The site on this adenosylmethionine decarboxylase from Katanobacteria posed a problem of mixed chemistry. Oily and aromatic side chains from a helix and a neighbouring strand lay among acidic ones, so a binder had to cover a greasy surface while accommodating the negative charges around it. The starting design was an 89-residue minibinder. All structures and binding effects described here were computed estimates that would need experimental confirmation.

Target sequence: MTAYKNIETTTFGPHLIFDAYGCPYKTLSNMELCFGILSDLADLAGMKKMTEPYVIKATSNEFMGGKDPGGFSGFVIIQESHISIHTFAKRGFATVDLYSCKNFEPESAVEYLKKTLQPRDVDVIKLDRGLKYPKQNIYK

Starting binder sequence: MKYEEVVEVLEKAFKEALNQHLAELALMAVKRRLKKDGDITVEEAREILDDVFEHYGNLILKSEEERESFERVREEALEELAEKARANQ

Here is the predicted structure of the unmutated complex.
Amino acid sequence: MTAYKNIETTTFGPHLIFDAYGCPYKTLSNMELCFGILSDLADLAGMKKMTEPYVIKATSNEFMGGKDPGGFSGFVIIQESHISIHTFAKRGFATVDLYSCKNFEPESAVEYLKKTLQPRDVDVIKLDRGLKYPKQNIYK
Amino acid sequence: MKYEEVVEVLEKAFKEALNQHLAELALMAVKRRLKKDGDITVEEAREILDDVFEHYGNLILKSEEERESFERVREEALEELAEKARANQ
């Protein structure tokens, strides 16, 4: 006989989508800031990091000419989810994804991102993922 | 040791033994955990390095040679910090 308890849930978890426009070039071209955002968001969401943040310079964009030849892409794996960031420094554009199986206060994350990225405008979307996520384990 | 002294030692050790990208990532992780005020002990640095190296080991290290090198870097960095701490006596 197994001794552990099934945990009932309604959906798998929220996904916060944050698009930032008109951010300063110096802000979006700062690798340490991108790294810090990933780390700070994990802490703000009360989530344990399973990895340290991984951030890479997006030098391949320098050859495309279309979207933005500069910036950074990064992620951090947190318990049962992830956080990601992408900056397009010459466009003043950044995207941040905070996906977690735990509920979190999106207002705190949004305020942090506005303060840190200094955008002129934002799009903020919150979605629930896994609308059909089983309320109980389906295997033993 | 002060924050800047510790960072200088670790930056040198990481850059000598790790590829540039891994060295930058590891250094950023350690810098965020080190206290900026007061003295940092070798034991405090050890705890931070152990944690950072464990987390990146799950993501970055791809061969036994890289794992052995990563462990060696940690031990050499700690020994260098210990030597610098003794020199301040």

The binder's second helix laid His21, Leu25, Met28, Ala29 and Arg32 across the target's helical Phe35 and its surroundings, reaching the strand from Tyr54 to Ile56. Its third helix met the target's Thr51 to Pro53 loop and Tyr54. Each trial was compared with the baseline, the best design up to that point.

## Trial 1: position 28

With histidine in place of Met28, the binder's hold on the target was predicted to loosen. The methionine had rested against the target's Met31, Glu32 and Phe35, whereas the variant could not be placed reliably. A polar imidazole may have been a poor cover for this largely oily patch. The baseline stood.

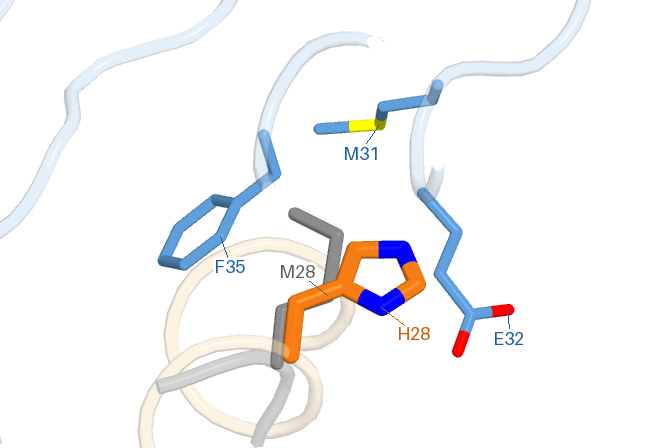
Histidine in place of Met28 near the target's Met31, Glu32 and Phe35, with the old side chain gray, the new one orange and target residues blue. The close-ups each come from a single predicted structure, whose polar contacts are dashed; some don't hold up in repeat predictions, and the text doesn't count them.

## Trial 2: position 25

Relative to the baseline, alanine in place of Leu25 made the predicted interaction weaker. Leucine had spanned the target's helix and strand, touching Phe35, Tyr54 and Val55. No dependable complex emerged with alanine, whose methyl group presumably left that space unfilled, and the mutation was dropped.

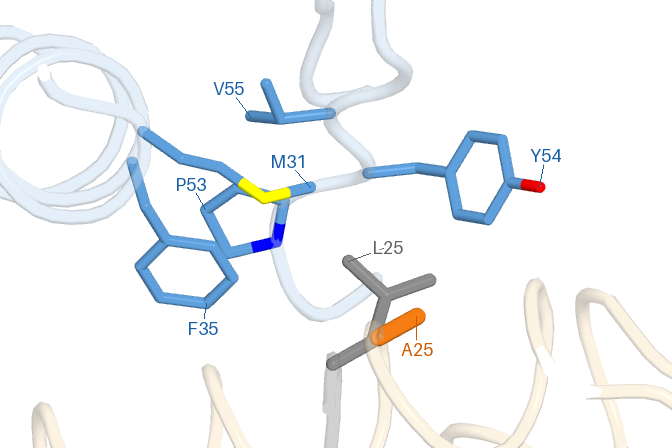
Alanine in place of Leu25, with the target's Phe35, Tyr54 and Val55.

## Trial 3: position 58

Leucine in place of Asn58 probably made no difference to binding, according to the prediction. Neither side chain, on the binder's third helix, kept a steady contact with the target. Elsewhere, the binder's His21 lost the target's Ile56, Lys31 lost its salt bridge to Glu32, and Arg32 lost Ser39, without evident cost. The baseline kept asparagine.

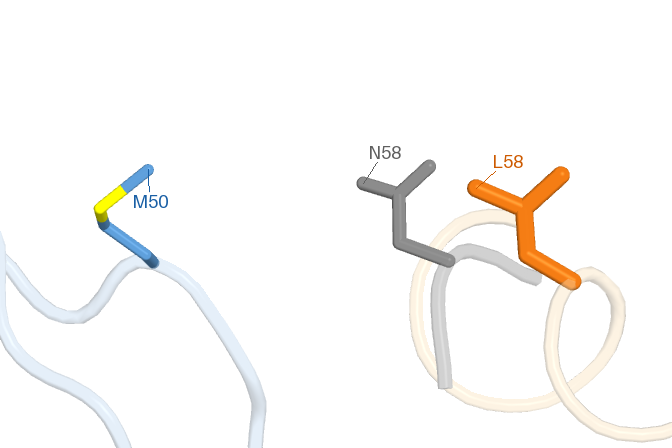
Leucine in place of Asn58, with the target's Met50.

## Trial 4: position 28

With tyrosine in place of Met28, the binder's hold was expected to stay about the same. The ring met the same target residues as methionine: Met31, Glu32 and Phe35. The binder's Leu59 gained the target's Thr51, while His21 and Leu25 lost Ile56 and Val55, respectively. A large aromatic side chain apparently fitted here, but tyrosine was not carried forward.

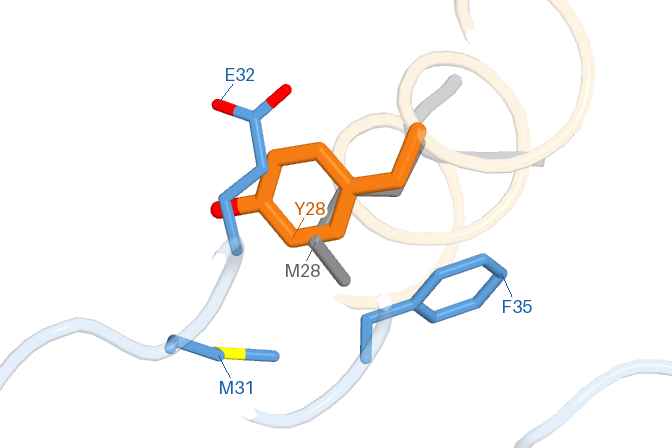
Tyrosine in place of Met28, with the target's Met31, Glu32 and Phe35.

## Trial 5: position 29

Compared with the baseline, asparagine in place of Ala29 weakened the modelled interaction. Alanine had sat against the target's Phe35 and Glu52, and the variant's position was uncertain. Where even a methyl group reaches the target, there may be little room for a larger, polar amide. Alanine stayed.

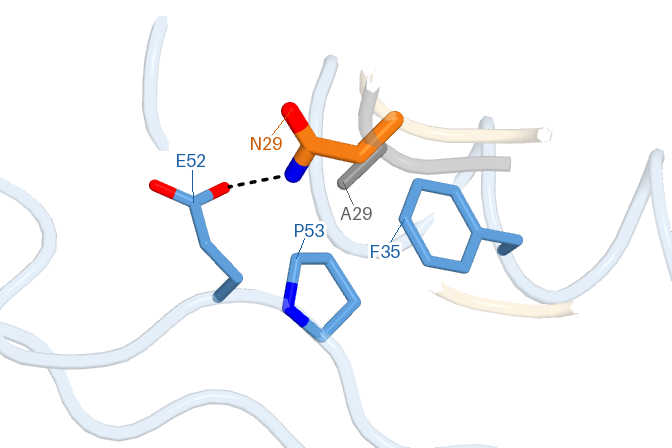
Asparagine in place of Ala29, with the target's Phe35, Glu52 and Pro53.

## Trial 6: positions 25 and 29

Methionine in place of Leu25, together with arginine in place of Ala29, was predicted to impair binding. The original pair had flanked the target's Phe35, with leucine also reaching the strand and alanine reaching Glu52. Arginine could in principle pair with that glutamate, but no reliable arrangement was found. The loss could not be assigned to either mutation from this trial, and neither was kept.

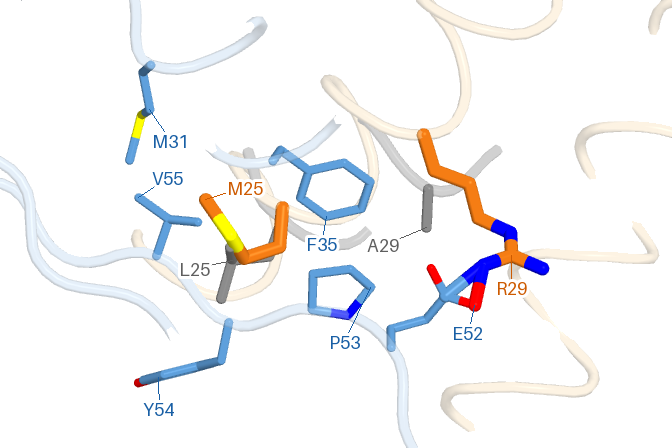
Methionine in place of Leu25 and arginine in place of Ala29, with the target's Phe35, Glu52, Tyr54 and Val55.

## Trial 7: positions 25 and 56

With glutamate in place of Leu25 and glutamine in place of Tyr56, the predicted hold loosened greatly. The binder's Tyr56 had leaned on the target's Glu52 and hydrogen-bonded to the backbone of Pro53, while Leu25 had occupied an oily spot. The variant had no trustworthy placement. Burying a carboxylate is costly, and removing the ring may have added to the damage, but the two effects were not separated. Both mutations were discarded.

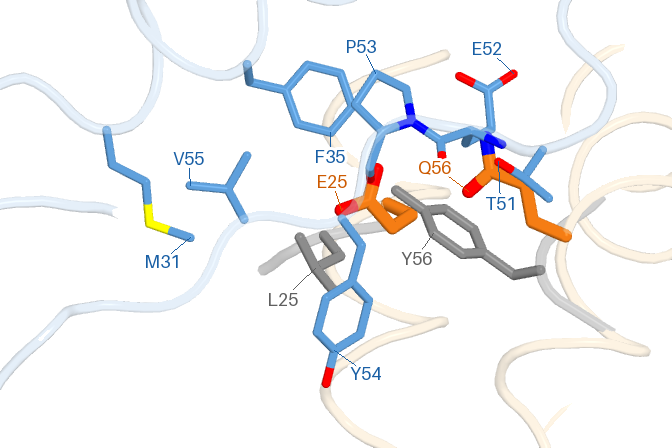
Glutamate in place of Leu25 and glutamine in place of Tyr56, laid onto the earlier design's pose, with the target's Phe35, Glu52, Pro53 and Tyr54.

## Trial 8: positions 21 and 25

Relative to the baseline, tyrosine in place of His21 and phenylalanine in place of Leu25 made the computed interaction weaker. Histidine had touched the target's Tyr54 and Ile56 and hydrogen-bonded to the backbone of Val55. The variant did not settle into a convincing complex. Larger rings on adjacent helical turns may have crowded the strand or disrupted that bond, though either mutation could have been responsible. The baseline remained.

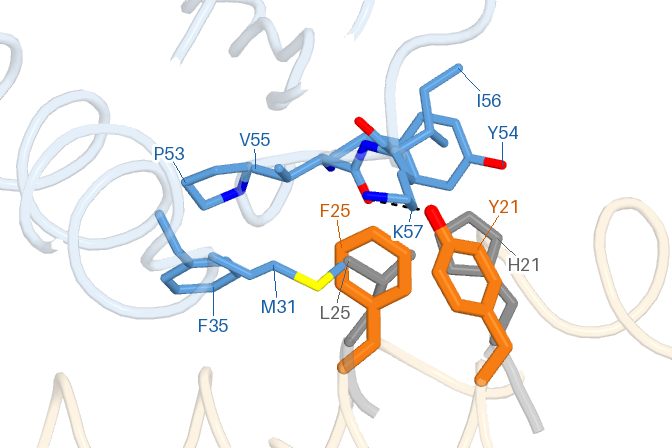
Tyrosine in place of His21 and phenylalanine in place of Leu25, with the target's Phe35, Tyr54, Val55 and Ile56.

## Trial 9: position 28

Glutamine in place of Met28 probably impaired binding, the calculation suggested. Methionine's contacts with the target's Met31, Glu32 and Phe35 gave way to an uncertain placement. Glutamine is about as long as methionine but ends in a polar amide, so, as with histidine, the likely shortfall was nonpolar surface. It was not adopted.

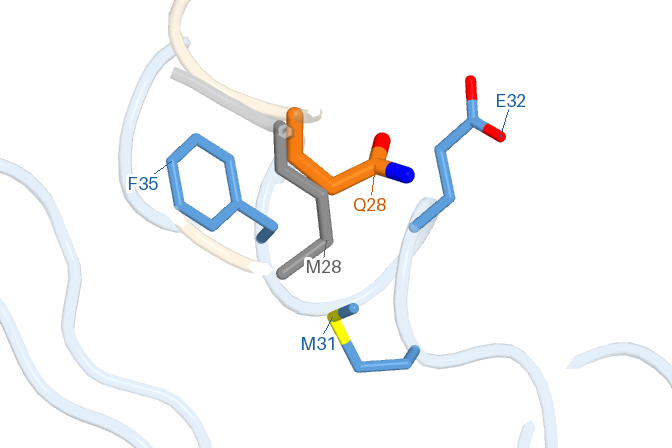
Glutamine in place of Met28, with the target's Met31, Glu32 and Phe35.

## Trial 10: position 25

With methionine in place of Leu25, this time alone, the hold was predicted to loosen. No well-defined contacts replaced leucine's with the target's Phe35, Tyr54 and Val55. Since both side chains are hydrophobic and similar in size, the inference was that leucine's compact, branched shape mattered. Leucine stayed.

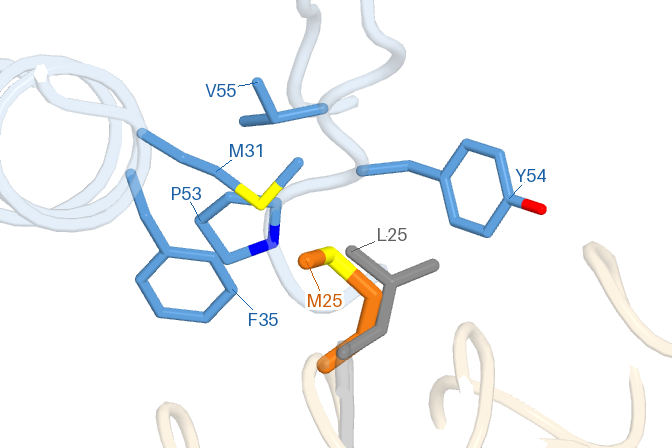
Methionine in place of Leu25, with the target's Phe35, Tyr54 and Val55.

## Trial 11: position 29

Against the baseline, lysine in place of Ala29 made the expected interaction weaker. Alanine's close approach to the target's Phe35 and Glu52 was lost to an ill-defined arrangement. The neighbouring acid might seem to invite a positive charge, but limited room would explain both this result and that of asparagine. Lysine was set aside.

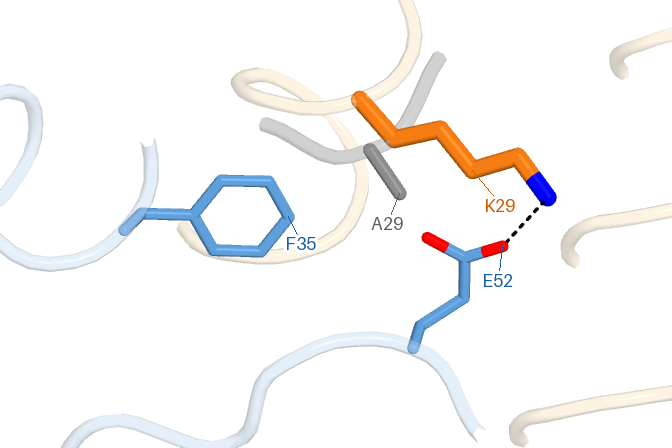
Lysine in place of Ala29, with the target's Phe35 and Glu52.

## Trial 12: positions 28 and 60

Phenylalanine in place of Met28, together with alanine in place of Ile60, was predicted to improve binding. Phenylalanine kept the contacts with the target's Met31, Glu32 and Phe35, whereas alanine gave up isoleucine's contact with Tyr54. The binder's Leu25 also lost the target's Val55, and Ala29 lost Glu52, so new contacts did not explain the gain. A rigid ring without tyrosine's hydroxyl may have suited the oily patch, but this trial could not divide the credit. Both mutations entered the baseline.

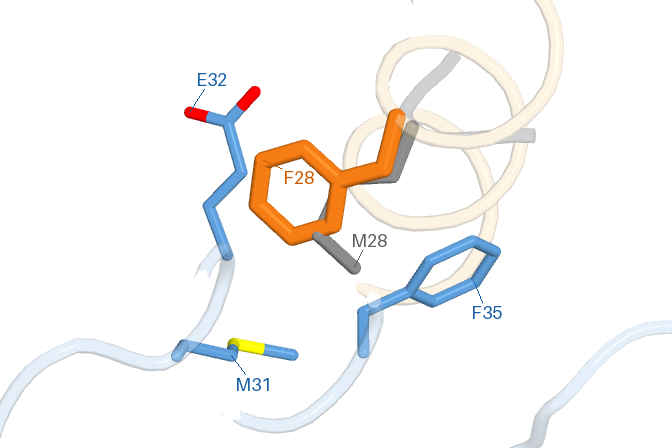
Phenylalanine in place of Met28, with the target's Met31, Glu32 and Phe35.

## Trial 13: positions 29 and 32

With valine in place of Ala29 and serine in place of Arg32, the modelled hold loosened greatly. Alanine had touched the target's Phe35, while arginine had lain over Phe35 and Gly36 and formed a salt bridge with Asp40. The variant could not be positioned with confidence. Valine may have crowded a tight spot, and serine may have left the target's helix uncovered, but neither was tested alone. The baseline was unchanged.

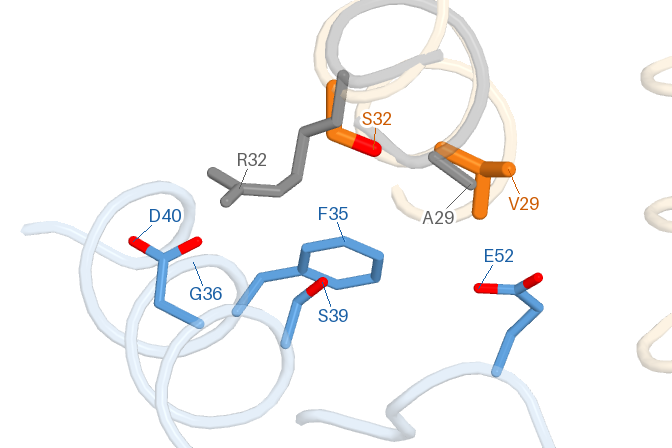
Valine in place of Ala29 and serine in place of Arg32, with the target's Phe35, Gly36, Asp40 and Glu52.

## Trial 14: position 32

Relative to the baseline, tryptophan in place of Arg32 made the predicted interaction much stronger. The indole lay against the target's Phe35, Gly36 and Asp40, giving up arginine's salt bridge. Glycine has no side chain and leaves an open patch on a helix, which a broad, flat ring could plausibly cover well.

The surroundings shifted too. The binder's Lys36 gained a salt bridge to the target's Asp43, Leu25 regained Val55, and Ala29 exchanged Phe35 for Glu52, while His55 and Tyr56 stopped packing against Glu52. Tryptophan joined the baseline.

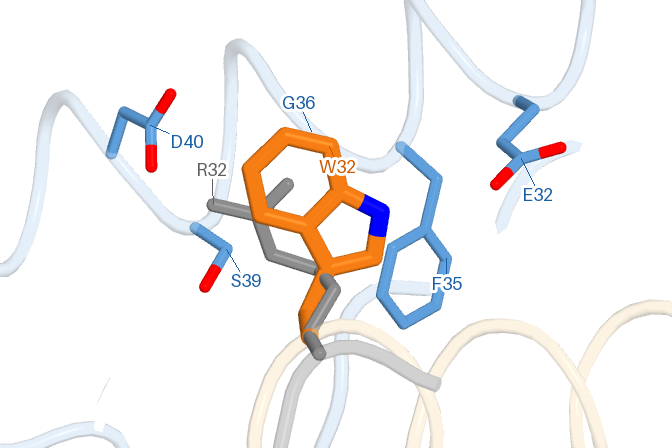
Tryptophan in place of Arg32, with the target's Phe35, Gly36 and Asp40.

## Trial 15: positions 25 and 35

Alanine in place of Leu25, combined with leucine in place of the binder's Lys35, was expected to impair binding severely. Leu25 had by now reached the target's Met31 as well as Phe35, Tyr54 and Val55, whereas Lys35 only grazed Glu32. No credible complex resulted. Losing Leu25 was the likelier cause, given trial 2, though the other mutation may have contributed. Neither was retained.

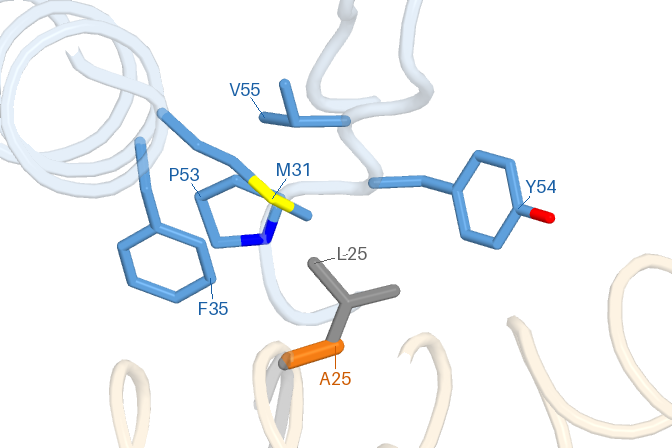
Alanine in place of Leu25, laid onto the earlier design's pose, with the target's Met31, Phe35, Tyr54 and Val55.

## Trial 16: position 59

With isoleucine in place of Leu59, the predicted hold stayed about level. Leucine had rested on the target's Tyr54, which isoleucine only brushed, and the binder's Arg33 gained a salt bridge to the target's Glu52. These changes may have offset each other, or both may have mattered little. The baseline kept leucine.

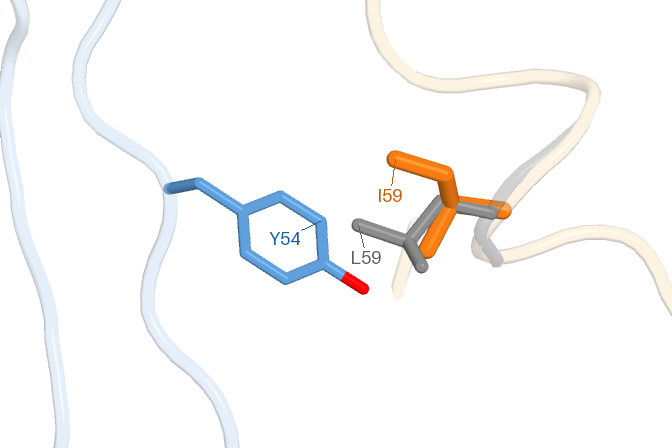
Isoleucine in place of Leu59, with the target's Tyr54.

## Trial 17: position 28

Compared with the baseline, methionine in place of Phe28 made the computed interaction weaker. Methionine still touched the target's Met31, Glu32 and Phe35, but the binder's Leu25 lost Met31 and Phe35. This reversal isolated a benefit of phenylalanine, at least alongside Trp32, and suggested that the ring helped seat its neighbour. Phenylalanine stayed.

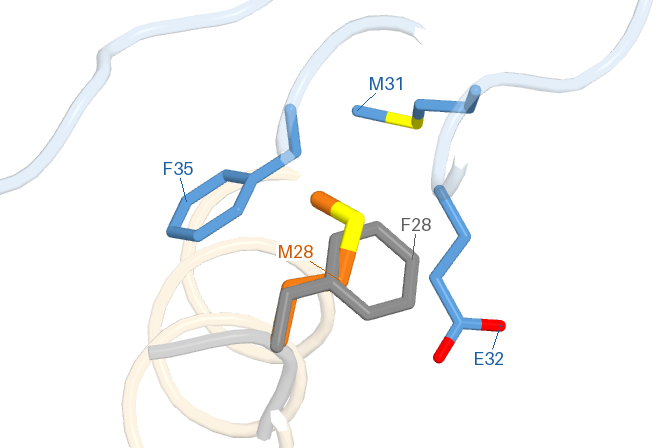
Methionine in place of Phe28, with the target's Met31, Glu32 and Phe35.

## What the predictions favored

The best design came from trial 14, with phenylalanine in place of Met28, tryptophan in place of Arg32 and alanine in place of Ile60. It was predicted to bind far better than the starting design, with a confidently modelled interface.

Final binder sequence: MKYEEVVEVLEKAFKEALNQHLAELALFAVKWRLKKDGDITVEEAREILDDVFEHYGNLALKSEEERESFERVREEALEELAEKARANQ

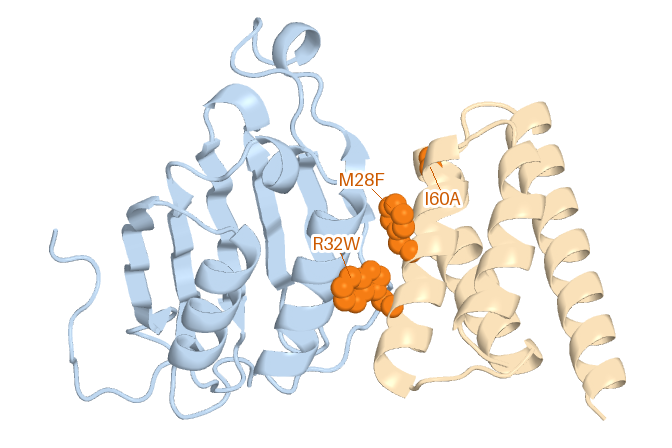
The final complex, with the target pale blue, the binder pale orange and side chains that differ from the start as orange spheres.

The predictions favored a hydrophobic ridge on the binder's second helix, gathered around the target's Phe35. It called for branched leucine at 25 between the target's helix and strand, phenylalanine at 28 against Met31 and Glu32, small alanine at 29, and broad tryptophan at 32 over Gly36.

Around that ridge, the binder's His21 and Tyr56 hydrogen-bonded to the target's backbone, and Lys31 and Lys36 paired with the target's Glu32 and Asp43, although none of these was mutated alone. Binder positions 58 and 59 tolerated the substitutions tried, and Ala60 was never shown to help by itself.

The predictions argued against replacing Leu25, enlarging Ala29, or putting histidine or glutamine at 28. Despite the site's many acids, they favored well-shaped nonpolar side chains at the centre of the interface, with charges left to its rim.